Reshaping a nanobody against bacterial RuvC

How can a few protein loops hold a surface that mixes oily side chains, polar groups and acids? That is the problem posed by this site on RuvC, the bacterial enzyme that cuts Holliday junctions. It spans a strand, a helix and a loop, and any polar group buried there needs a partner to replace the water it loses.

The target sequence: MIVAGIDPGLQNTGLAIVKKMDQSVELVQYHLVKNKQSDSFDARLKTIYDQIFDFFRSFRPDVVALEEVFYAKNAQVALKMGHARGVAILAAANSGIPVVEYSPREIKLSVTGNGNASKYQVQQMILKILGITEIPETFDITDAMAAAYCHSQRAKT

The starting nanobody: QVQLVESGGGLAQAGGSLRLSCAASGRSFIFFSMAWFRQPPGKEREFVAAGLSPGGKKYYADSVKGRFTISRDNAKNTVYLQMNSLKPEDTAVYYCAATLKYSARSPSDFEYWGQGTQVTVSS

The predicted pose of the binder on its target:
Amino acid sequence: MIVAGIDPGLQNTGLAIVKKMDQSVELVQYHLVKNKQSDSFDARLKTIYDQIFDFFRSFRPDVVALEEVFYAKNAQVALKMGHARGVAILAAANSGIPVVEYSPREIKLSVTGNGNASKYQVQQMILKILGITEIPETFDITDAMAAAYCHSQRAKT
Amino acid sequence: QVQLVESGGGLAQAGGSLRLSCAASGRSFIFFSMAWFRQPPGKEREFVAAGLSPGGKKYYADSVKGRFTISRDNAKNTVYLQMNSLKPEDTAVYYCAATLKYSARSPSDFEYWGQGTQVTVSS
């Protein structure tokens, strides 16, 4: 089973692919979609969509895992996340790939055994689980890996 | 699918320079690790340089380190090999290769290959 994880963001969107084996999970690939603040809003959304769509064409995941948007206190942050998330879901739909969602607590629990783990604890654990020695540039990448891993552990094999 | 086309080969004198280009077709270029291999006359294909994706980490064979530089332009879907201080031993057919595998430097790790471009270095 090939699982994609996405951590949507207008500035940075994390992408990851893991492959579930009988008794292991392997990293297939990850990618960071980076936008410049100088780019227009529509150009940034197009870049996110185009790179996610190309990522799905390249790796052909069976499912996409996303973190649930539960609550945000800042309306502008919630709106920007919603735009990037909507674009990611649209790319999955156009690729014929189903989307599943997990709460932050579910993801943290699957990776660390602790539903209240910090982002740093999640990052350190997912890197160990996947056998990655180079620390990725941003938490967006490891958050995407964690979402994909969560589904790989919860999905019926 | 990706299609790879090398260019920029030819005849050079020892101490000279050449720049190889590899144009990739396809929208997936940014996800590929790209590499250059070469096949000297009568020898097996050998690793020259790689630019890995993600992260952009670069690796070079000891025989070319400090003389050759791999680079890429994602906007142009092109990978380059800048070859400086050329030696007659650099004479070979140079191949561009691509893979979606996370970490790769062996010929068996690469799924896509160009047709090759001849580089000949005279003394």

Residues are numbered sequentially along each chain, without an antibody numbering scheme. All structures and outcomes here are computed, and none is measured in an experiment. Each step makes its swaps in the working design, the best so far, and is compared with it.

1. What does S28T do in CDR1, where the binder's Ser28 hydrogen-bonds to the target's Ser58? The swap is predicted to be tolerated, with about equal binding, and the working design stays as it is. Thr28 only grazes target Asp54 and Ser58, while binder Leu100 gains a backbone hydrogen bond to target Gln29. The lost bond may be dispensable, or the new one may offset it.

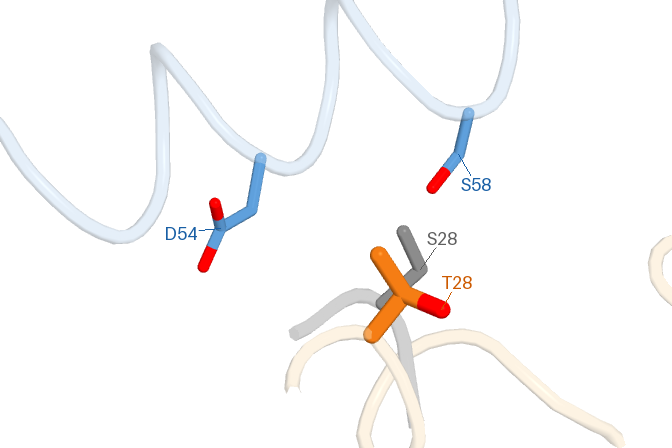
S28T beside target Asp54 and Ser58, with the old side chain gray, the new one orange and target residues blue. Throughout, dashed lines are the polar contacts of just the one model drawn; some don't hold up in repeat predictions, and the text doesn't count them.

2. How does F31S fare, given that the binder's Phe31 rests against target His31, Asp54, Phe55 and Phe59 and hydrogen-bonds to Gln29 through its backbone? The variant is expected to be a weaker binder and is set aside. It has no reliable modelled placement. Serine probably cannot replace the broad nonpolar surface that the ring offers its aromatic neighbors.

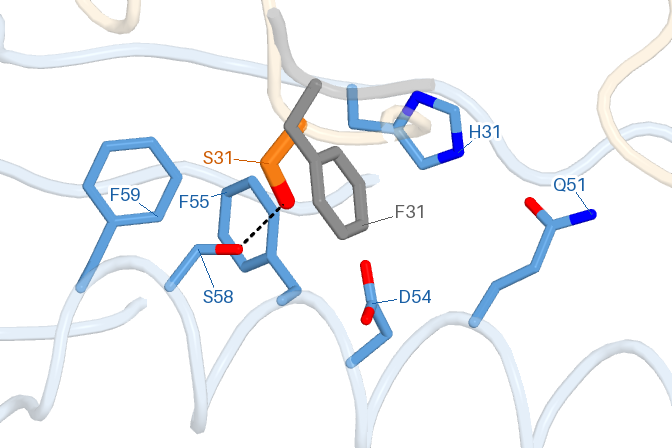
F31S with target His31, Gln51, Asp54, Phe55, Ser58 and Phe59.

3. What follows from R27F/P54L/K57H? The binder's Arg27 lies near a like charge, target Arg57; its Pro54 sits against target Gln29 and Tyr30; and its Lys57 forms a salt bridge with target Glu134. Together the swaps are predicted to impair binding, so they are dropped. The complex is too uncertain to read. Losing the salt bridge may outweigh any relief of repulsion, but the swaps cannot be judged separately.

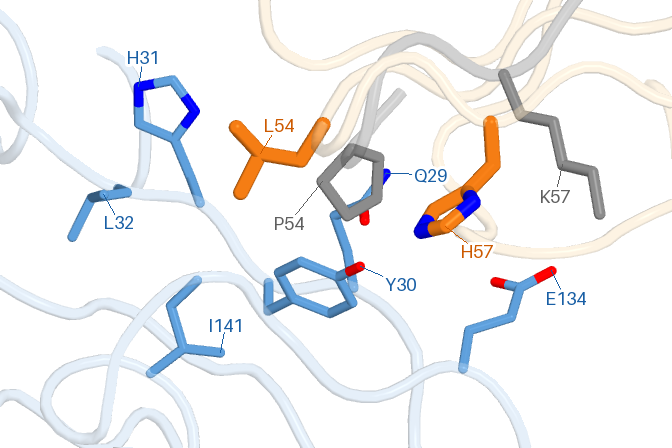
P54L and K57H with target Gln29, Tyr30, His31, Leu32, Glu134 and Ile141.

4. What about S33D/P54S, which replaces the binder's Ser33, without a steady contact, and its Pro54, against target Gln29 and Tyr30? This variant is expected to be a much stronger binder and becomes the working design. Asp33 hydrogen-bonds to target Gln29, and Ser54 meets target Leu32, with hydrogen bonds to its backbone. Binder Ile30 gains a backbone bond to target His31. Binder Ser53 trades its bond to Gln29 for bonds to His31 and the Tyr30 backbone, and the Lys57 salt bridge is lost. Better polar pairing along the strand is a plausible reason, since serine has the backbone NH that proline lacks, though neither swap can claim the gain alone.

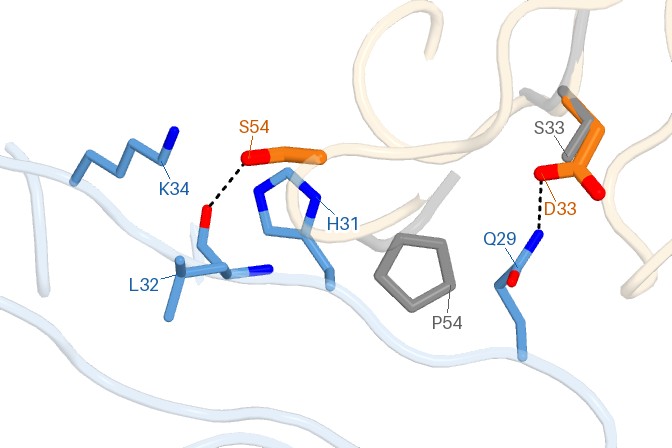
P54S and S33D with target Gln29, His31, Leu32 and Lys34, the old binder laid onto the new pose.

5. How does S28T/L52T/S106R compare? The binder's Ser28 hydrogen-bonds to target Ser58, Leu52 skims target Tyr30, and Ser106 has no steady partner. The combination is predicted to improve binding and is carried forward. Thr28 only brushes target Asp54 and Ser58, and neither Thr52 nor Arg106 makes a lasting contact. Elsewhere, binder Arg27 gains a salt bridge with target Asp54 and binder Tyr102 settles against Gln29, while Ile30 and Ser53 lose their new hydrogen bonds. The benefit seems indirect and cannot be assigned to one swap.

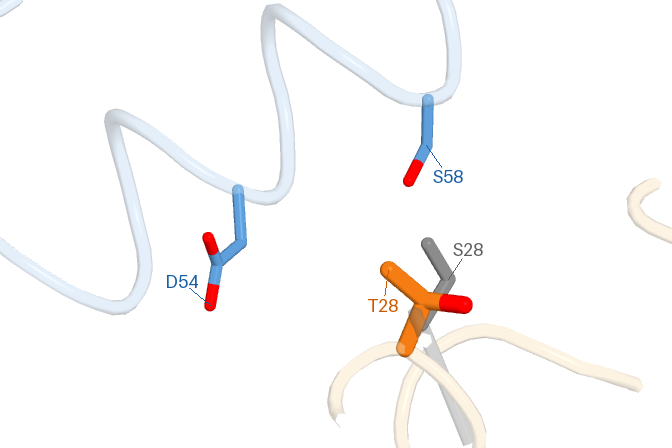
S28T with target Asp54 and Ser58.

6. What happens with T28V/S54P, when the binder's Thr28 lightly touches target Asp54 and Ser58, and its Ser54 now only grazes Tyr30? The pair is predicted to be very damaging and is discarded. No dependable binding geometry emerges. Such faint contacts explain little, although both swaps remove a hydroxyl and the returning proline may restrict the shape of CDR2.

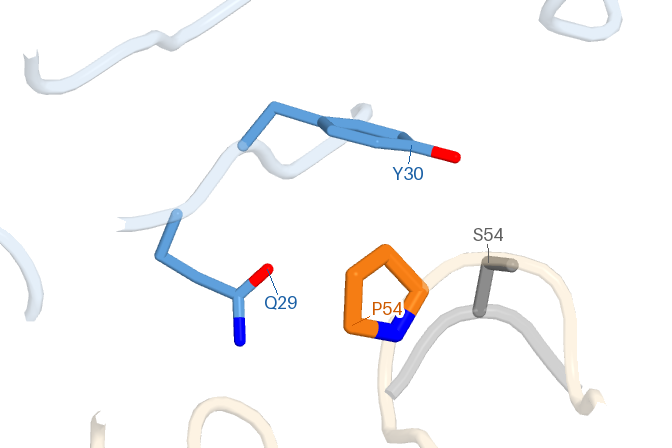
S54P with target Gln29 and Tyr30.

7. Where does F31N/Y102L lead? The binder's Phe31 lies among target His31, Asp54, Phe55 and Phe59. Its Tyr102, in CDR3, covers target Leu27, Gln29, Tyr30 and Ile132, pairs backbone to backbone with Val28, and hydrogen-bonds to Glu134. A much weaker binder is expected, and the working design stands. The variant's position on the target is unresolved. Removing both rings probably strips away much of the buried surface.

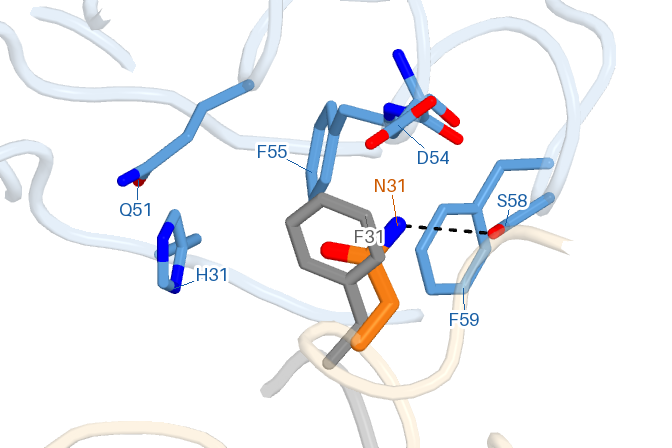
F31N with target His31, Gln51, Asp54, Phe55, Ser58 and Phe59.

8. What is the effect of I30L, which exchanges the binder's Ile30, against target His31 and Gln51, for its isomer? It is predicted to impair binding severely, so isoleucine stays. Leu30 touches the same residues, but binder Arg27 loses its salt bridge with target Asp54. Branching next to the backbone may help isoleucine set the shape of CDR1, though the contacts do not fully explain so large a drop.

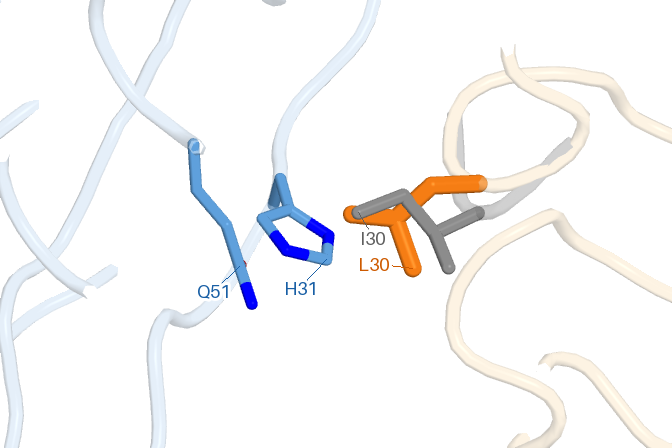
I30L with target His31 and Gln51.

9. What does Y102K do, given that the binder's Tyr102 lies along the target strand from Leu27 to Tyr30 and reaches Ile132 and Glu134? The swap is predicted to be highly damaging and is not kept. Lys102 touches only target Tyr30, and the nanobody shifts. Binder Phe31 and Asp33 lose their hydrogen bonds to Gln29, and Ile30 leaves target His31. Binder Phe31, Ser53 and Ser54 gain contacts with target Ser58, His31 and Leu32, respectively. A flexible, charged chain seems a poor substitute for a flat ring here, even with an acid nearby.

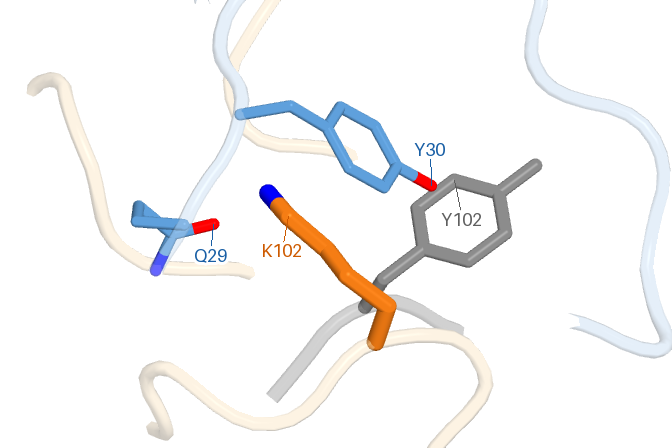
Y102K with target Gln29 and Tyr30, the old binder laid onto the new pose.

10. How does I30T/F31H perform, where the binder's Ile30 meets target His31 and Gln51, and its Phe31 sits beside Phe55 and Phe59? The variant is expected to be a far weaker binder and is left behind. Its docking is uncertain. Threonine keeps the branch and histidine keeps a ring, but both are smaller and more polar, which may suit this aromatic patch badly.

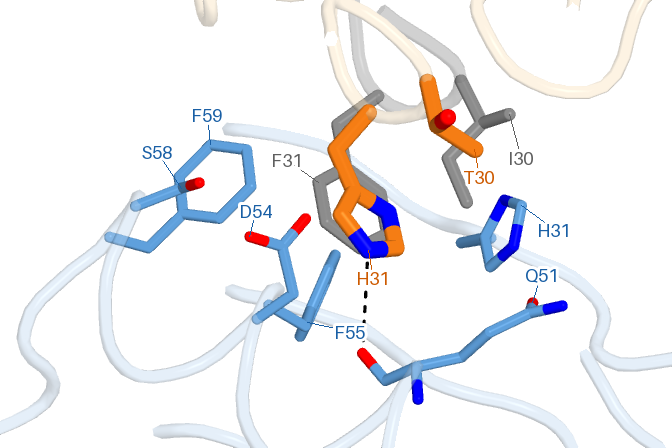
F31H and I30T with target His31, Gln51, Asp54, Phe55, Ser58 and Phe59.

11. What comes of R27A/F31R/S54N? The binder's Arg27 forms the salt bridge to target Asp54, Phe31 occupies the aromatic patch, and Ser54 skims target Tyr30. These swaps are predicted to impair binding greatly, and none is retained. No trustworthy complex is modelled. Deleting an ion pair and putting a charge among nonpolar rings could each be costly.

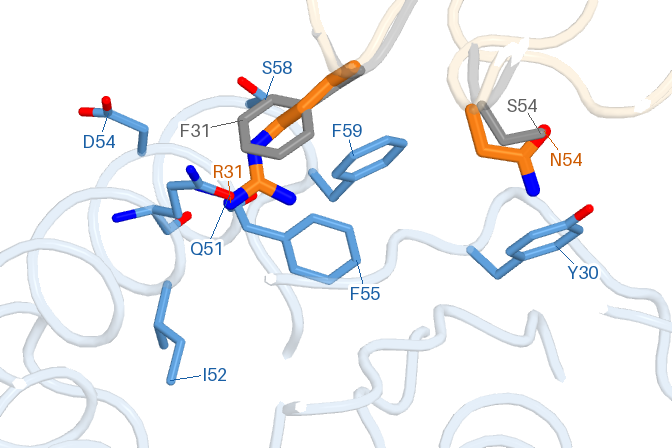
F31R and S54N with target Tyr30, Gln51, Ile52, Asp54, Phe55, Ser58 and Phe59, the variant laid onto the earlier design's pose.

12. And K57H/Y102L, with the binder's Lys57 against target Glu134 and its Tyr102 spanning the strand, Ile132 and Glu134? The prediction is a much weaker binder, so the working design is unchanged. The new contacts cannot be located with confidence. Leucine lacks tyrosine's ring and hydroxyl, and histidine is mostly uncharged, so the hold around Glu134 may loosen on both sides.

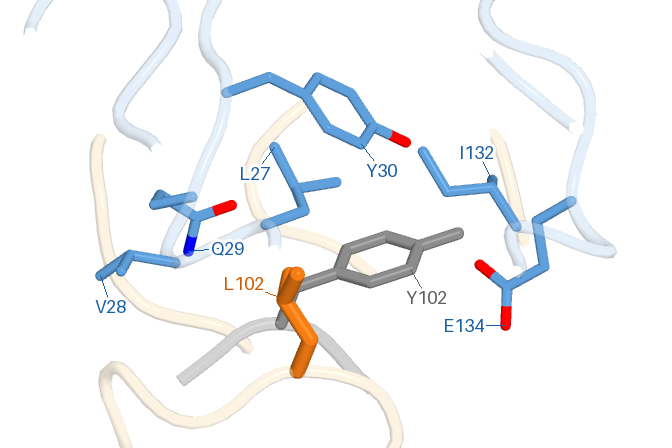
Y102L with target Leu27, Val28, Gln29, Tyr30, Ile132 and Glu134.

13. How does T28Y/D33G/S54I turn out? The binder's Thr28 grazes target Asp54 and Ser58, Asp33 hydrogen-bonds to target Gln29, and Ser54 brushes Tyr30. The set is predicted to be severely damaging and is dropped. The nanobody finds no well-defined seat. Glycine cannot make the side-chain bond to Gln29, and the bulkier residues may crowd the interface, but their shares are unknown.

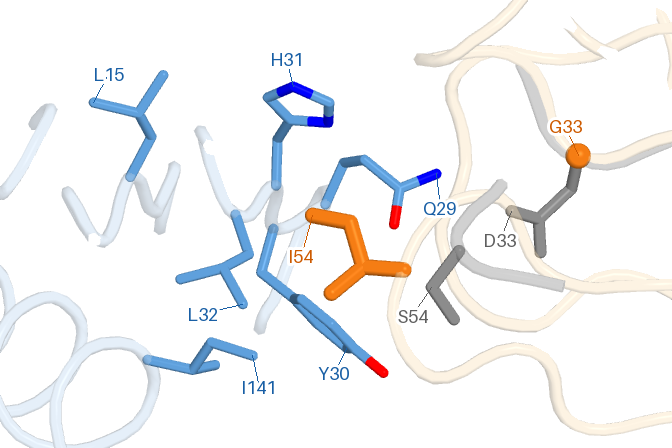
S54I and D33G with target Leu15, Gln29, Tyr30, His31, Leu32 and Ile141, the variant laid onto the earlier design's pose.

14. What does T99S bring, when the binder's Thr99 in CDR3 has no steady contact with the target? The swap is predicted to be advantageous and joins the working design. Ser99 makes no steady contact either, so the interface offers no direct explanation. Losing a methyl group may let the loop bearing Leu100 and Tyr102 settle more easily.

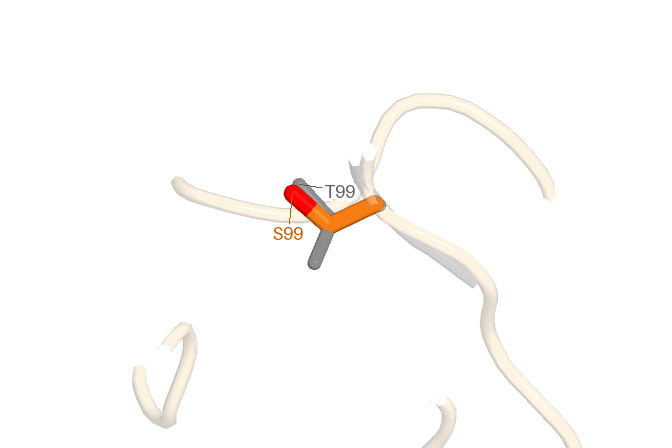
T99S, with no target residue close enough to be drawn.

15. What does I30L/Y102K do in this background, where the binder's Ile30 still meets target His31 and Gln51, and Tyr102 still lines the strand? It is predicted to impair binding sharply and is set aside. Leu30 keeps the same neighbors, while Lys102 touches only target Tyr30 and bonds to its backbone. The nanobody shifts, and binder Phe31 and Asp33 again lose their bonds to Gln29. Binder Ser54 leaves Tyr30 for target Glu137, while Phe31 gains Ser58 and Ser53 gains His31. The shift resembles step 9, which suggests that the tyrosine helps fix the orientation.

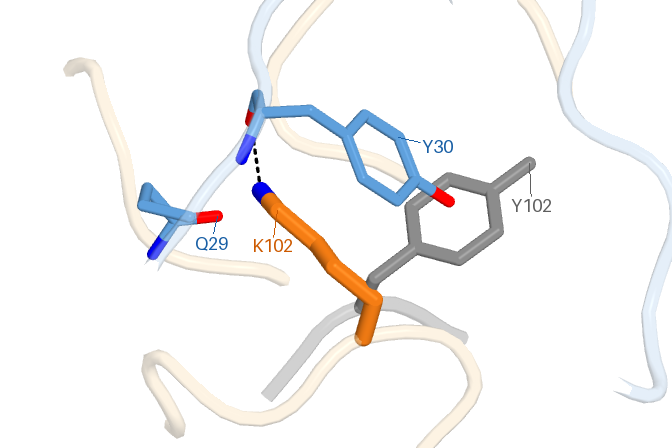
Y102K with target Gln29 and Tyr30, the old binder laid onto the new pose.

16. What results from F31W/S53N, with the binder's Phe31 in the aromatic patch and its Ser53 in light contact with target Gln29 and Tyr30? The variant is expected to be a much weaker binder and is not adopted. Its placement is unreliable. Tryptophan may be too large for the space, although asparagine could also be responsible.

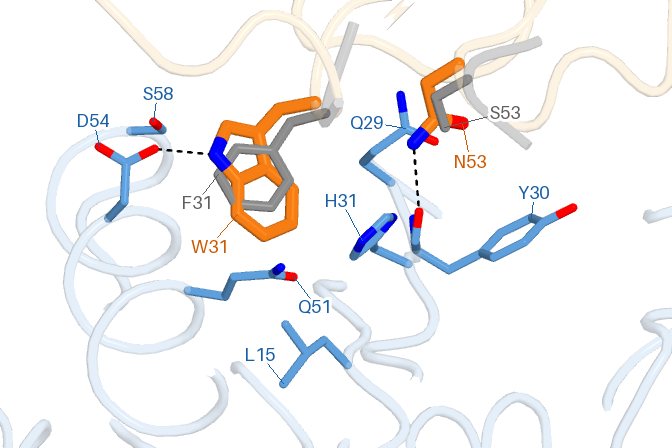
F31W and S53N with target Leu15, Gln29, Tyr30, His31, Gln51, Asp54 and Ser58.

The best design overall comes from step 14 and carries S28T/S33D/L52T/P54S/T99S/S106R. It is expected to be a far stronger binder than the start, with a confidently modelled interface.

Its sequence: QVQLVESGGGLAQAGGSLRLSCAASGRTFIFFDMAWFRQPPGKEREFVAAGTSSGGKKYYADSVKGRFTISRDNAKNTVYLQMNSLKPEDTAVYYCAASLKYSARRPSDFEYWGQGTQVTVSS

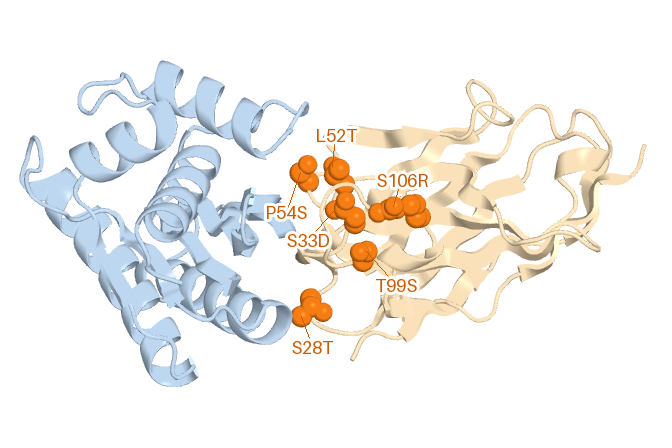
The final complex, with the target pale blue, the binder pale orange and side chains that differ from the start as orange spheres.

What does this target want from a binder? The predictions favor aromatic side chains at two places: Phe31 against target His31, Phe55 and Phe59, and Tyr102 along the strand, with its hydrogen bond to Glu134. Beside Phe31, they favor isoleucine over leucine at binder position 30. Leu100 adds nonpolar contact with target Phe59, though it is never varied.

Around this core, the favored design has Asp33 bonding to target Gln29, a small polar Ser54 bonding to Glu134, Lys57 beside that same acid, and Arg27 paired with target Asp54. These preferences are less certain, because those positions change only alongside others. Serine is favored at binder position 99, apparently indirectly.

The predictions argue against serine at binder position 31, lysine at 102 and leucine at 30, each damaging alone. Every other replacement of either aromatic also belongs to a variant predicted to bind much more weakly, as does every replacement of Ser54.